Side-chain substitutions in a nanobody designed against a barstar domain

The target was a barstar (barnase inhibitor) domain-containing protein, represented by this sequence: MTQDPAGRTVVTIDLDGVTDKAGLMDRCARALDLPEWFGRNWDALAEVLSDHSLWPEHAEERGLLIVVRGWGEYARARPEEWEVAEEVFAEATDRAAGLFVSLG

The starting binder was a nanobody of 120 residues: QVQLQESGGGLVQPGGSLRLSCAASGFTFSDALMSWVRQAPGEGREWVSSIDPVGGNTQYAKSVKGRFTIARDNVKNTLYLLMDSLKSDDTAVYYCAKDGELYGPFDISWGQGTQVTVSS

This is the structural model for those sequences.
């Protein structure tokens, strides 16, 4: 799904073939065009997801919907680590006005 | 089947107030993230506000924050939008939406909408 019917800005994080933290951080960094200083750890991810200044143009005004695809392989390979990833996404949505996450 | 019926729209002067309601059925209302979305003539849909299943977390688009209040009644399966300090830019059809969930296919359901017209 490349467009949100509610008009929010959409970013897709594709985790196809990704089964570890390093790969997840790389895909998040690429999808969100995160700066070089991104620390690539769970706390850093929660911080950058909830920082409006790092969001795509117009996302703060329209809302940001992050669609995470292809996560099933990760969840099967490392279920406890995937649970941490889920918590990070949930925490970010609680912190940041206008942030939504879908695990498609 | 998800059914959403909006009501409470109408014609109001700038600075006025309206309360929109949305009657919901065909799903477990108390488990759902609920949203208001609006569409002005000739424009795309614009997310307005959202409220989590238990009502503890509310979110607002920048353009309406401080003027609009979203609420839900999980006993009556009803979603509300209280709109204060209305402006001509708020003129739109307002839709009640069952928003996408964290798991499963991303999918939004909504009703037929209710017209809000703010006219000087």
């Amino acid at each position: 799904m490349t467009q949100d019917p509610a008009g929010r800005t959409v970013v897709t994080i594709d985790l196809d073939g990704v089964t570890d933290k390093a790969g997840l951080m790389d895909r998040c960094a690429r999808a969100l065009d995160l700066p070089e200083w991104f620390g690539r750890n769970w706390d850093a991810l929660a911080e950058v997801l909830s920082d409006h200044s790092l969001w795509p143009e117009h996302a703060e005004e329209r809302g940001l919907l992050i669609v995470v695809r292809g996560w099933g392989e990760y969840a099967r390979a490392r279920p406890e680590e995937w649970e941490v990833a889920e918590e990070v996404f949930a925490e970010a949505t609680d912190r940041a006005a206008g942030l939504f996450v879908s695990l498609g | 089947q998800v059914q959403l019926q909006e009501s409470g729209g109408g014609l109001v002067q700038p600075g006025g107030s309206l309360r929109l309601s949305c009657a919901a059925s065909g799903f477990t209302f108390s488990d759902a993230l609920m949203s208001w979305v609006r569409q002005a003539p000739g424009e795309g849909r614009e997310w307005v506000s959202s409220i989590d299943p238990v009502g503890g977390n509310t979110q607002y688009a920048k353009s309406v924050k401080g003027r609009f209040t979203i609420a839900r009644d999980n006993v009556k399966n009803t979603l509300y939008l209280l709109m204060d300090s209305l402006k001509s830019d708020d003129t739109a059809v307002y839709y009640c939406a069952k928003d996408g969930e964290l798991y499963g296919p991303f999918d939004i359901s909504w009703g037929q909408g209710t017209q809000v017209t703010v006219s000087s």

Residues are numbered sequentially along each chain, not by an antibody scheme, and belong to the binder unless assigned to the target. All structures were computer models, and every effect on binding was predicted from them rather than measured.

The site combined the target's N-terminal loop, its C-terminal strand and the neighbouring strand bearing target L65. Framework residues V37, W47 and W110, with I108 of CDR3, covered target P5 and A6. L33, W47 and S50 gathered around target F100, and Q59 of CDR2 hydrogen-bonded to the backbone nearby. In CDR3, D99 formed a salt bridge with target R8, L102 and Y103 lay against target L103, and F106 reached target L65. This nanobody was the first working design.

1. The predicted effect of Q59→F/F106→I on affinity was detrimental. Phenylalanine at 59 still touched target A97 but had no amide to bond with the backbone of target G98. Isoleucine at 106 kept target L65 while losing target M1 and D4. New framework contacts, from W47 to target R62 and from K62 to target E61, apparently did not compensate, although either substitution could have caused the decline.

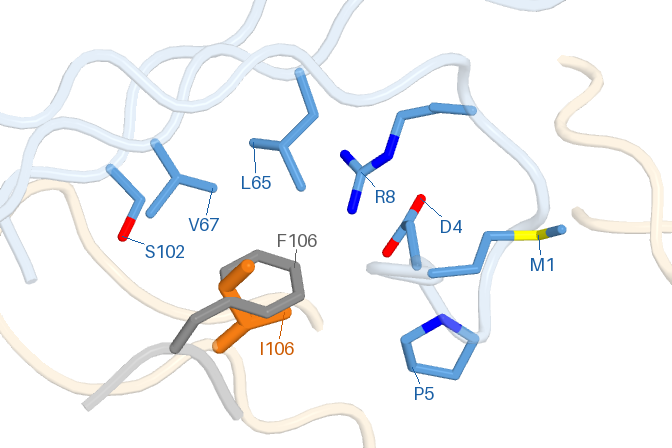
F106→I near target M1, D4, P5 and L65, with the old side chain gray, the new one orange and target residues blue. Only one of the repeated predictions is pictured each time, with dashes for its possible hydrogen bonds; the text counts only contacts that most of the models share.

2. S50→G/F106→I was predicted to weaken binding greatly. S50 in CDR2 had rested against target F100, and glycine left no side chain to do so. The mutant could not be placed reliably on the target. Because the first mutant had retained a modelled interface with F106→I, suspicion fell on the glycine or on the combination.

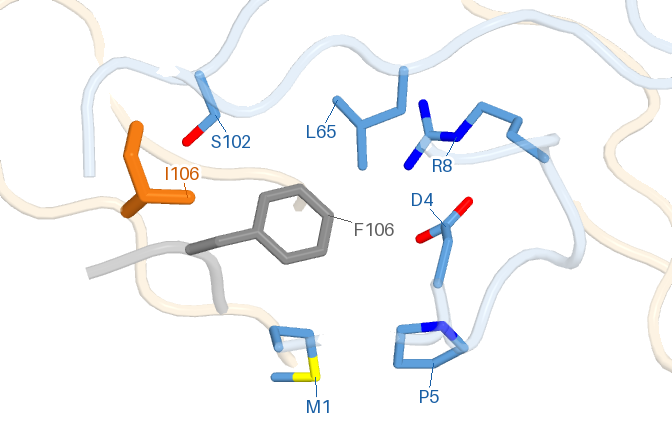
F106→I superimposed on the earlier design's pose, near target M1, D4, P5 and L65.

3. The modelled interface of L102→E/F106→E was likely far worse than that of the working design. L102 had lain against target V101 and L103, and F106 against target M1, D4 and L65. No dependable complex emerged, plausibly because carboxylates are costly to strip of water and these largely nonpolar patches offered little in return.

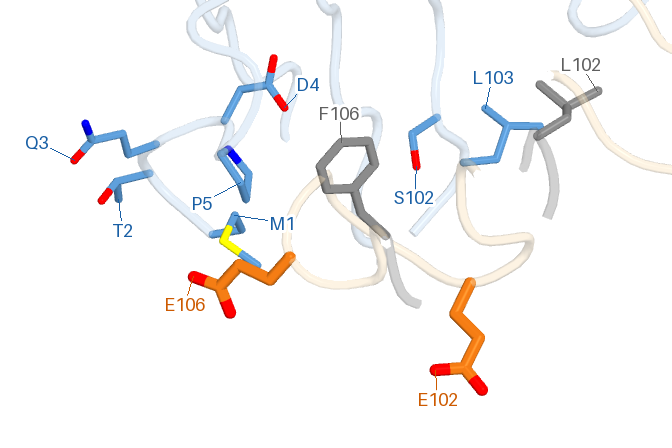
L102→E and F106→E overlaid on the earlier pose, with target M1 to P5, S102 and L103.

4. The expected effect of V54→R/E101→D on affinity was beneficial. Position 54 in CDR2 made no persistent contact as either residue, and position 101 in CDR3 only grazed target S102 before and after. The contacts therefore did not explain the gain. Both substitutions entered the working design.

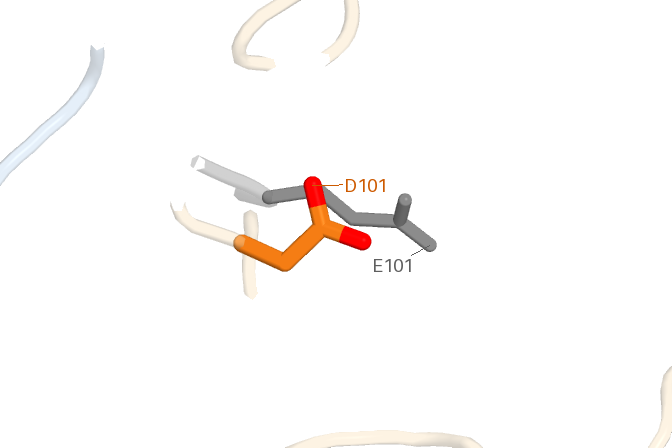
E101→D, with no target residue near enough to be drawn.

5. In the models, Q59→L/L102→F weakened binding. Q59 had been bonding to the backbone of target T93, G98 and L99, whereas leucine merely leaned on target A97 and F100. F102 kept the leucine's contacts and added target F89 and A90, while W47 lost target G98. The extra nonpolar contact may have been a poor exchange for hydrogen bonds.

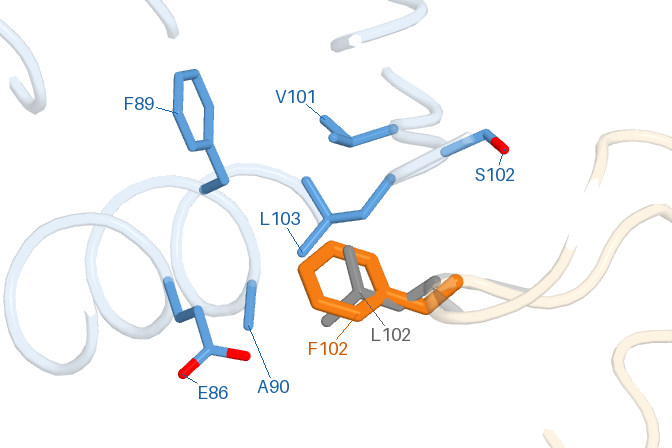
L102→F among target E86, F89, A90, V101 and L103.

6. L33→F/N57→D gave a computed interface probably much poorer than the working design's. L33 in CDR1 had touched target F100, and N57 in CDR2 had just brushed target T93 and D94. With no trustworthy placement for the mutant, the cause remained open: the larger ring may have crowded target F100, or the new acid may have suited the vicinity of target D94 poorly.

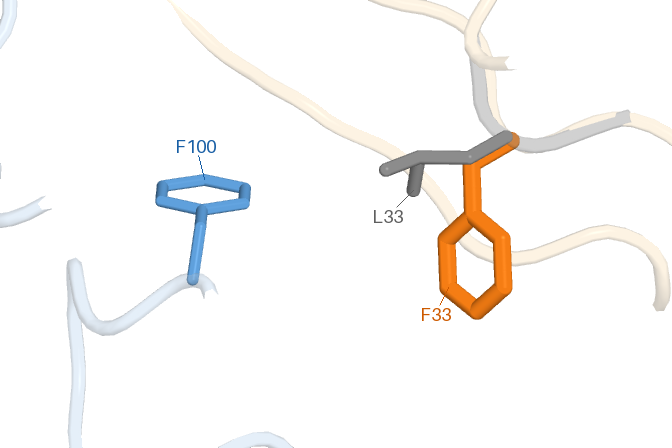
L33→F superimposed on the earlier pose, beside target F100.

7. The predicted effect of Q59→F/L102→D on affinity was strongly detrimental. The binding arrangement became uncertain. Phenylalanine could not reproduce the glutamine's hydrogen bonds to the target backbone, and aspartate put a charge where leucine had met target V101 and L103. Each position had presumably received the opposite of the chemistry its surroundings favored.

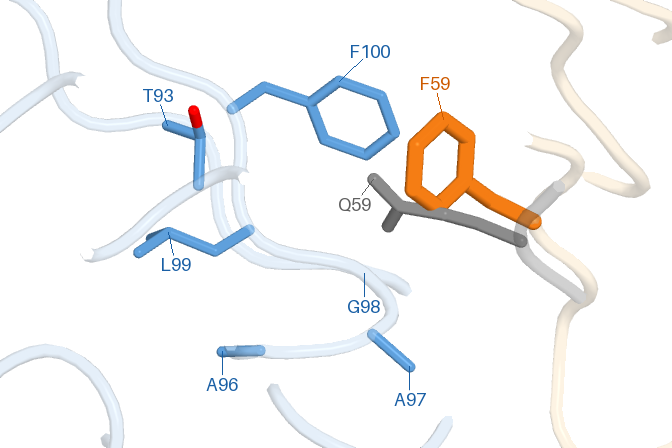
Q59→F with target T93 and A96 to F100.

8. L102→F/F106→M was expected to weaken binding severely. In the working design, L102 contacted target V101 and L103, and F106 contacted target L65. Both replacements were hydrophobic, yet no convincing complex resulted. Since F102 had been accommodated in mutant 5, exchanging the rigid ring at 106 for a flexible chain was a plausible cause, though it was not tested alone.

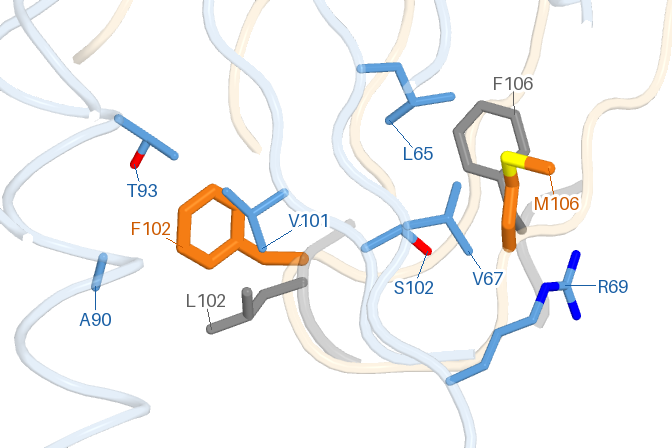
L102→F and F106→M near target L65, V67, A90 and V101.

9. The interface modelled for S50→T/D99→E was likely far inferior to that of the working design. T50 still met target F100, and E99 still formed a salt bridge with target R8, so no lost contact accounted for the result. Each side chain had grown by one carbon, which suggested that at least one of these positions had little room to spare.

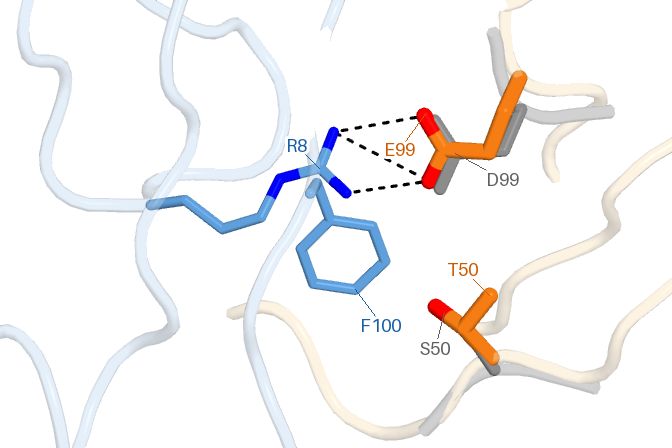
S50→T and D99→E with target F100 and R8.

10. The computed effect of Y103→W/G104→Y on affinity was beneficial. Tryptophan preserved the tyrosine's packing against target W71 and L103 but gave up its hydrogen bond to target E86. Binder G104 had skimmed target S102, and Y104 found no lasting partner. L102, however, gained a main-chain hydrogen bond with target G104, so the pair may have acted by adjusting the shape of CDR3. Both substitutions were carried forward.

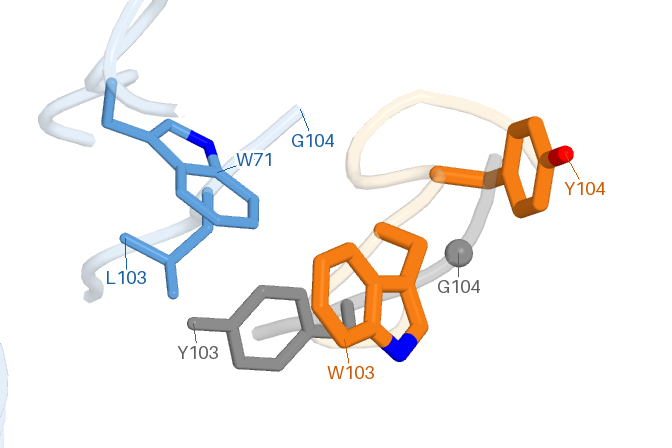
Y103→W and G104→Y near target W71, L103 and G104, with the old binder overlaid on the new pose.

11. Q59→I/L102→I was predicted to weaken binding sharply. Q59 had bonded to the backbone of target G98 and L99, while the main chain of L102 had paired with target L103 and G104. The mutant had no well-defined position on the target. Isoleucine lacked the amide at 59, and at 102 its branch close to the backbone may have disturbed the fit.

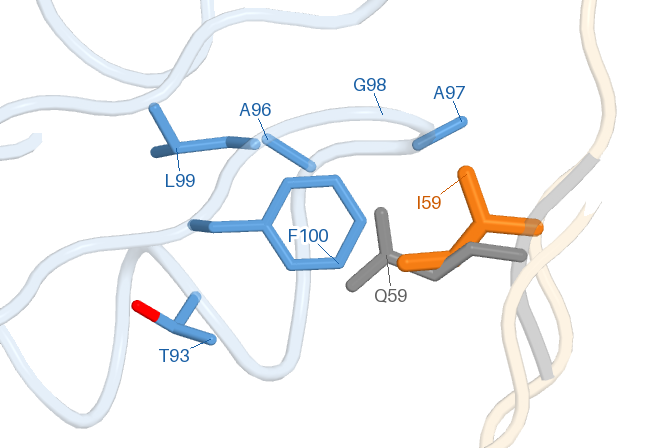
Q59→I beside target T93, A97, G98, L99 and F100.

12. For Q59→L/F106→S, the predicted interface was likely much worse than the working design's. F106 had by now settled among target T2, D4, P5, V10 and L65, spanning loop and strands. A small polar serine could hardly have filled that space, and leucine again removed the hydrogen-bonding group at 59. No reliable complex was obtained.

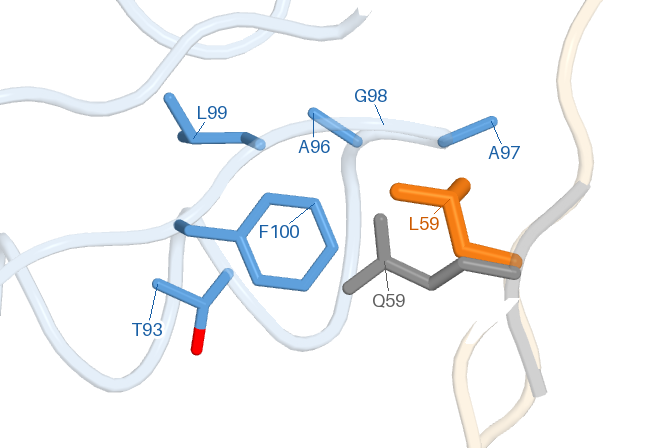
Q59→L overlaid on the earlier pose, near target T93 and A96 to F100.

13. The expected effect of D101→L/I108→T on affinity was highly detrimental. D101 had made only glancing contact with target S102, whereas I108 had covered target P5. The mutant's placement was unresolved. Threonine may have offered the proline ring too little nonpolar surface, although an effect of L101 on the CDR3 loop could not be excluded.

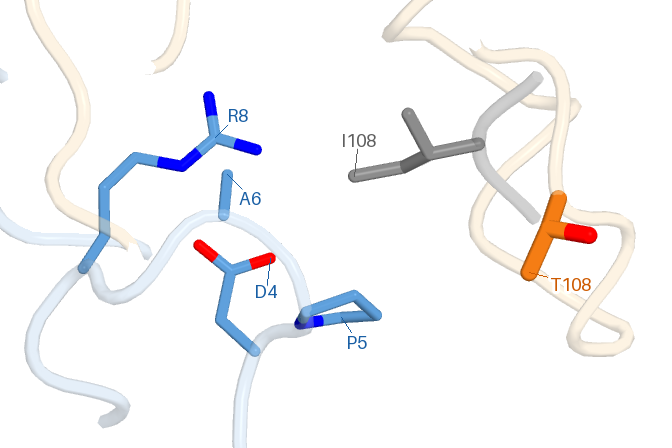
I108→T superimposed on the earlier pose, with target D4, P5, A6 and R8.

14. F106→Y/I108→L greatly weakened predicted binding. Y106 retained target D4 and P5 but lost target T2, V10 and L65, while L108 touched target A6 as well as P5. Farther away, L33 lost its packing against target F100, as did L102 against target S102 and L103. An added hydroxyl or a relocated branch had seemingly been enough to shift the wider interface.

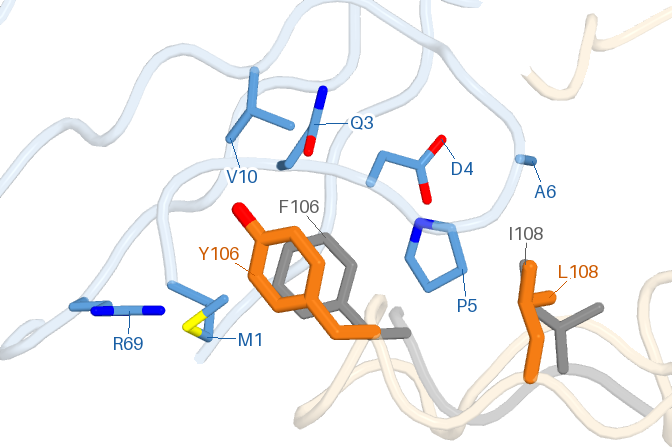
F106→Y and I108→L near target D4, P5, A6 and V10.

15. The computed interface of L102→A/W103→Y likely fell far below that of the working design. L102 had packed against target S102 and L103, and W103 against target W71 and L103. No credible arrangement was found for the mutant. Alanine could in principle have made the same main-chain bonds, and tyrosine had served at 103 before, so the missing leucine side chain was the likelier cause.

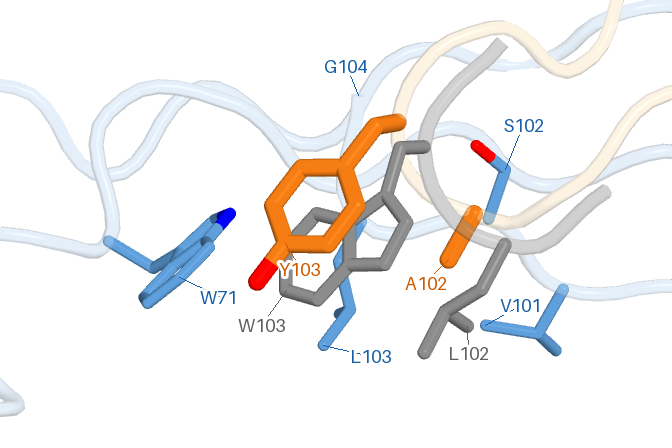
L102→A and W103→Y overlaid on the earlier pose, with target W71 and V101 to G104.

16. No appreciable effect on affinity was expected from N57→E/L102→Y. Tyrosine kept the packing and main-chain pairing with target L103 and added a hydrogen bond to target E86, but the bond to target G104 was lost. Position 57, previously in marginal contact, now held a negative charge near target D94. Gains and losses may have cancelled, and the working design was left unchanged.

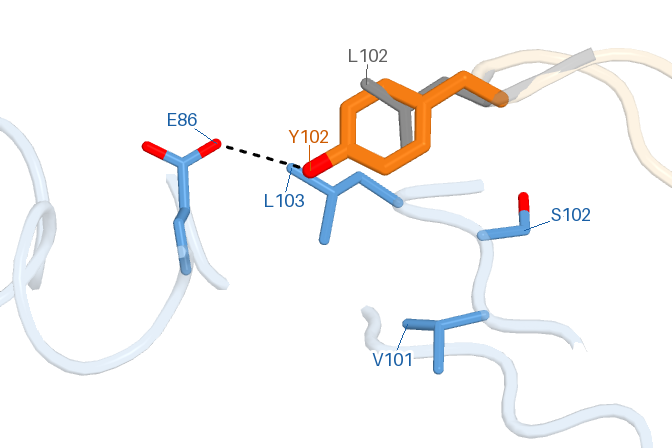
L102→Y with target E86, V101, S102 and L103.

17. D101→S/W103→Y was predicted to strengthen binding. Serine, like aspartate, scarcely reached target S102, and tyrosine lay against target W71 and L103 as tryptophan had. The backbone of L102 actually lost hydrogen bonds to target S102 and G104, so the contacts did not account for the improvement. Removing a negative charge opposite an acidic target may have helped. Both substitutions were kept.

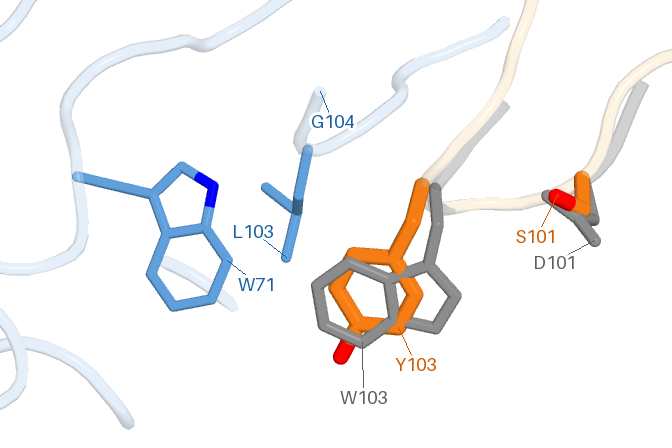
D101→S and W103→Y near target W71, L103 and G104.

Mutant 17 was the best design overall: QVQLQESGGGLVQPGGSLRLSCAASGFTFSDALMSWVRQAPGEGREWVSSIDPRGGNTQYAKSVKGRFTIARDNVKNTLYLLMDSLKSDDTAVYYCAKDGSLYYPFDISWGQGTQVTVSS

It differed from the start by V54→R/E101→S/G104→Y, position 103 having returned to tyrosine. Its interface was modelled with confidence, and its predicted binding was far better than that of the starting nanobody.

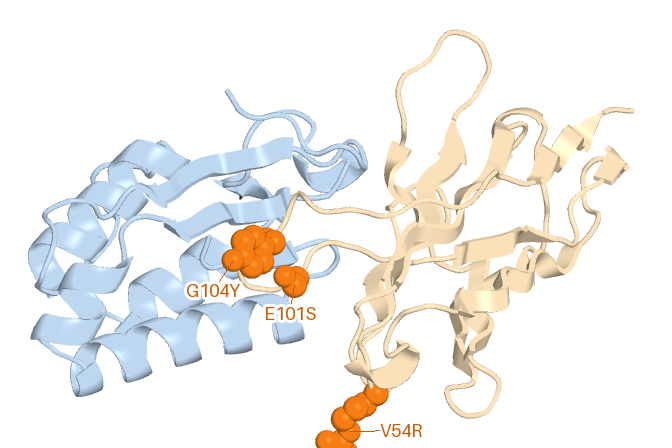
The final complex, with the target pale blue, the binder pale orange and side chains that differ from the start as orange spheres.

The predictions favored a closely fitted, largely nonpolar interface with well-placed polar groups. Phenylalanine at 106 spanned the target's N-terminal loop and target L65 and V67, while V37, W47, I108 and W110 covered target P5 and A6. Target F100 was best met by leucine at 33 and a small serine at 50. Glutamine at 59 supplied hydrogen bonds to the target backbone, and aspartate at 99 paired with target R8. Along the target's C-terminal segment, the models preferred leucine at 102, with tyrosine a possible alternative, and an aromatic ring at 103 against target W71 and L103.

They disfavored mutants with a hydrophobic residue at 59, an acid or alanine at 102, or any replacement tried at 33, 50, 99, 106 or 108, even a conservative one. Because substitutions came in pairs, these individual preferences remained inferences. On the whole, the predictions favored preserving the main contact residues and varying positions such as 54, 101 and 104, which had little direct contact with the target.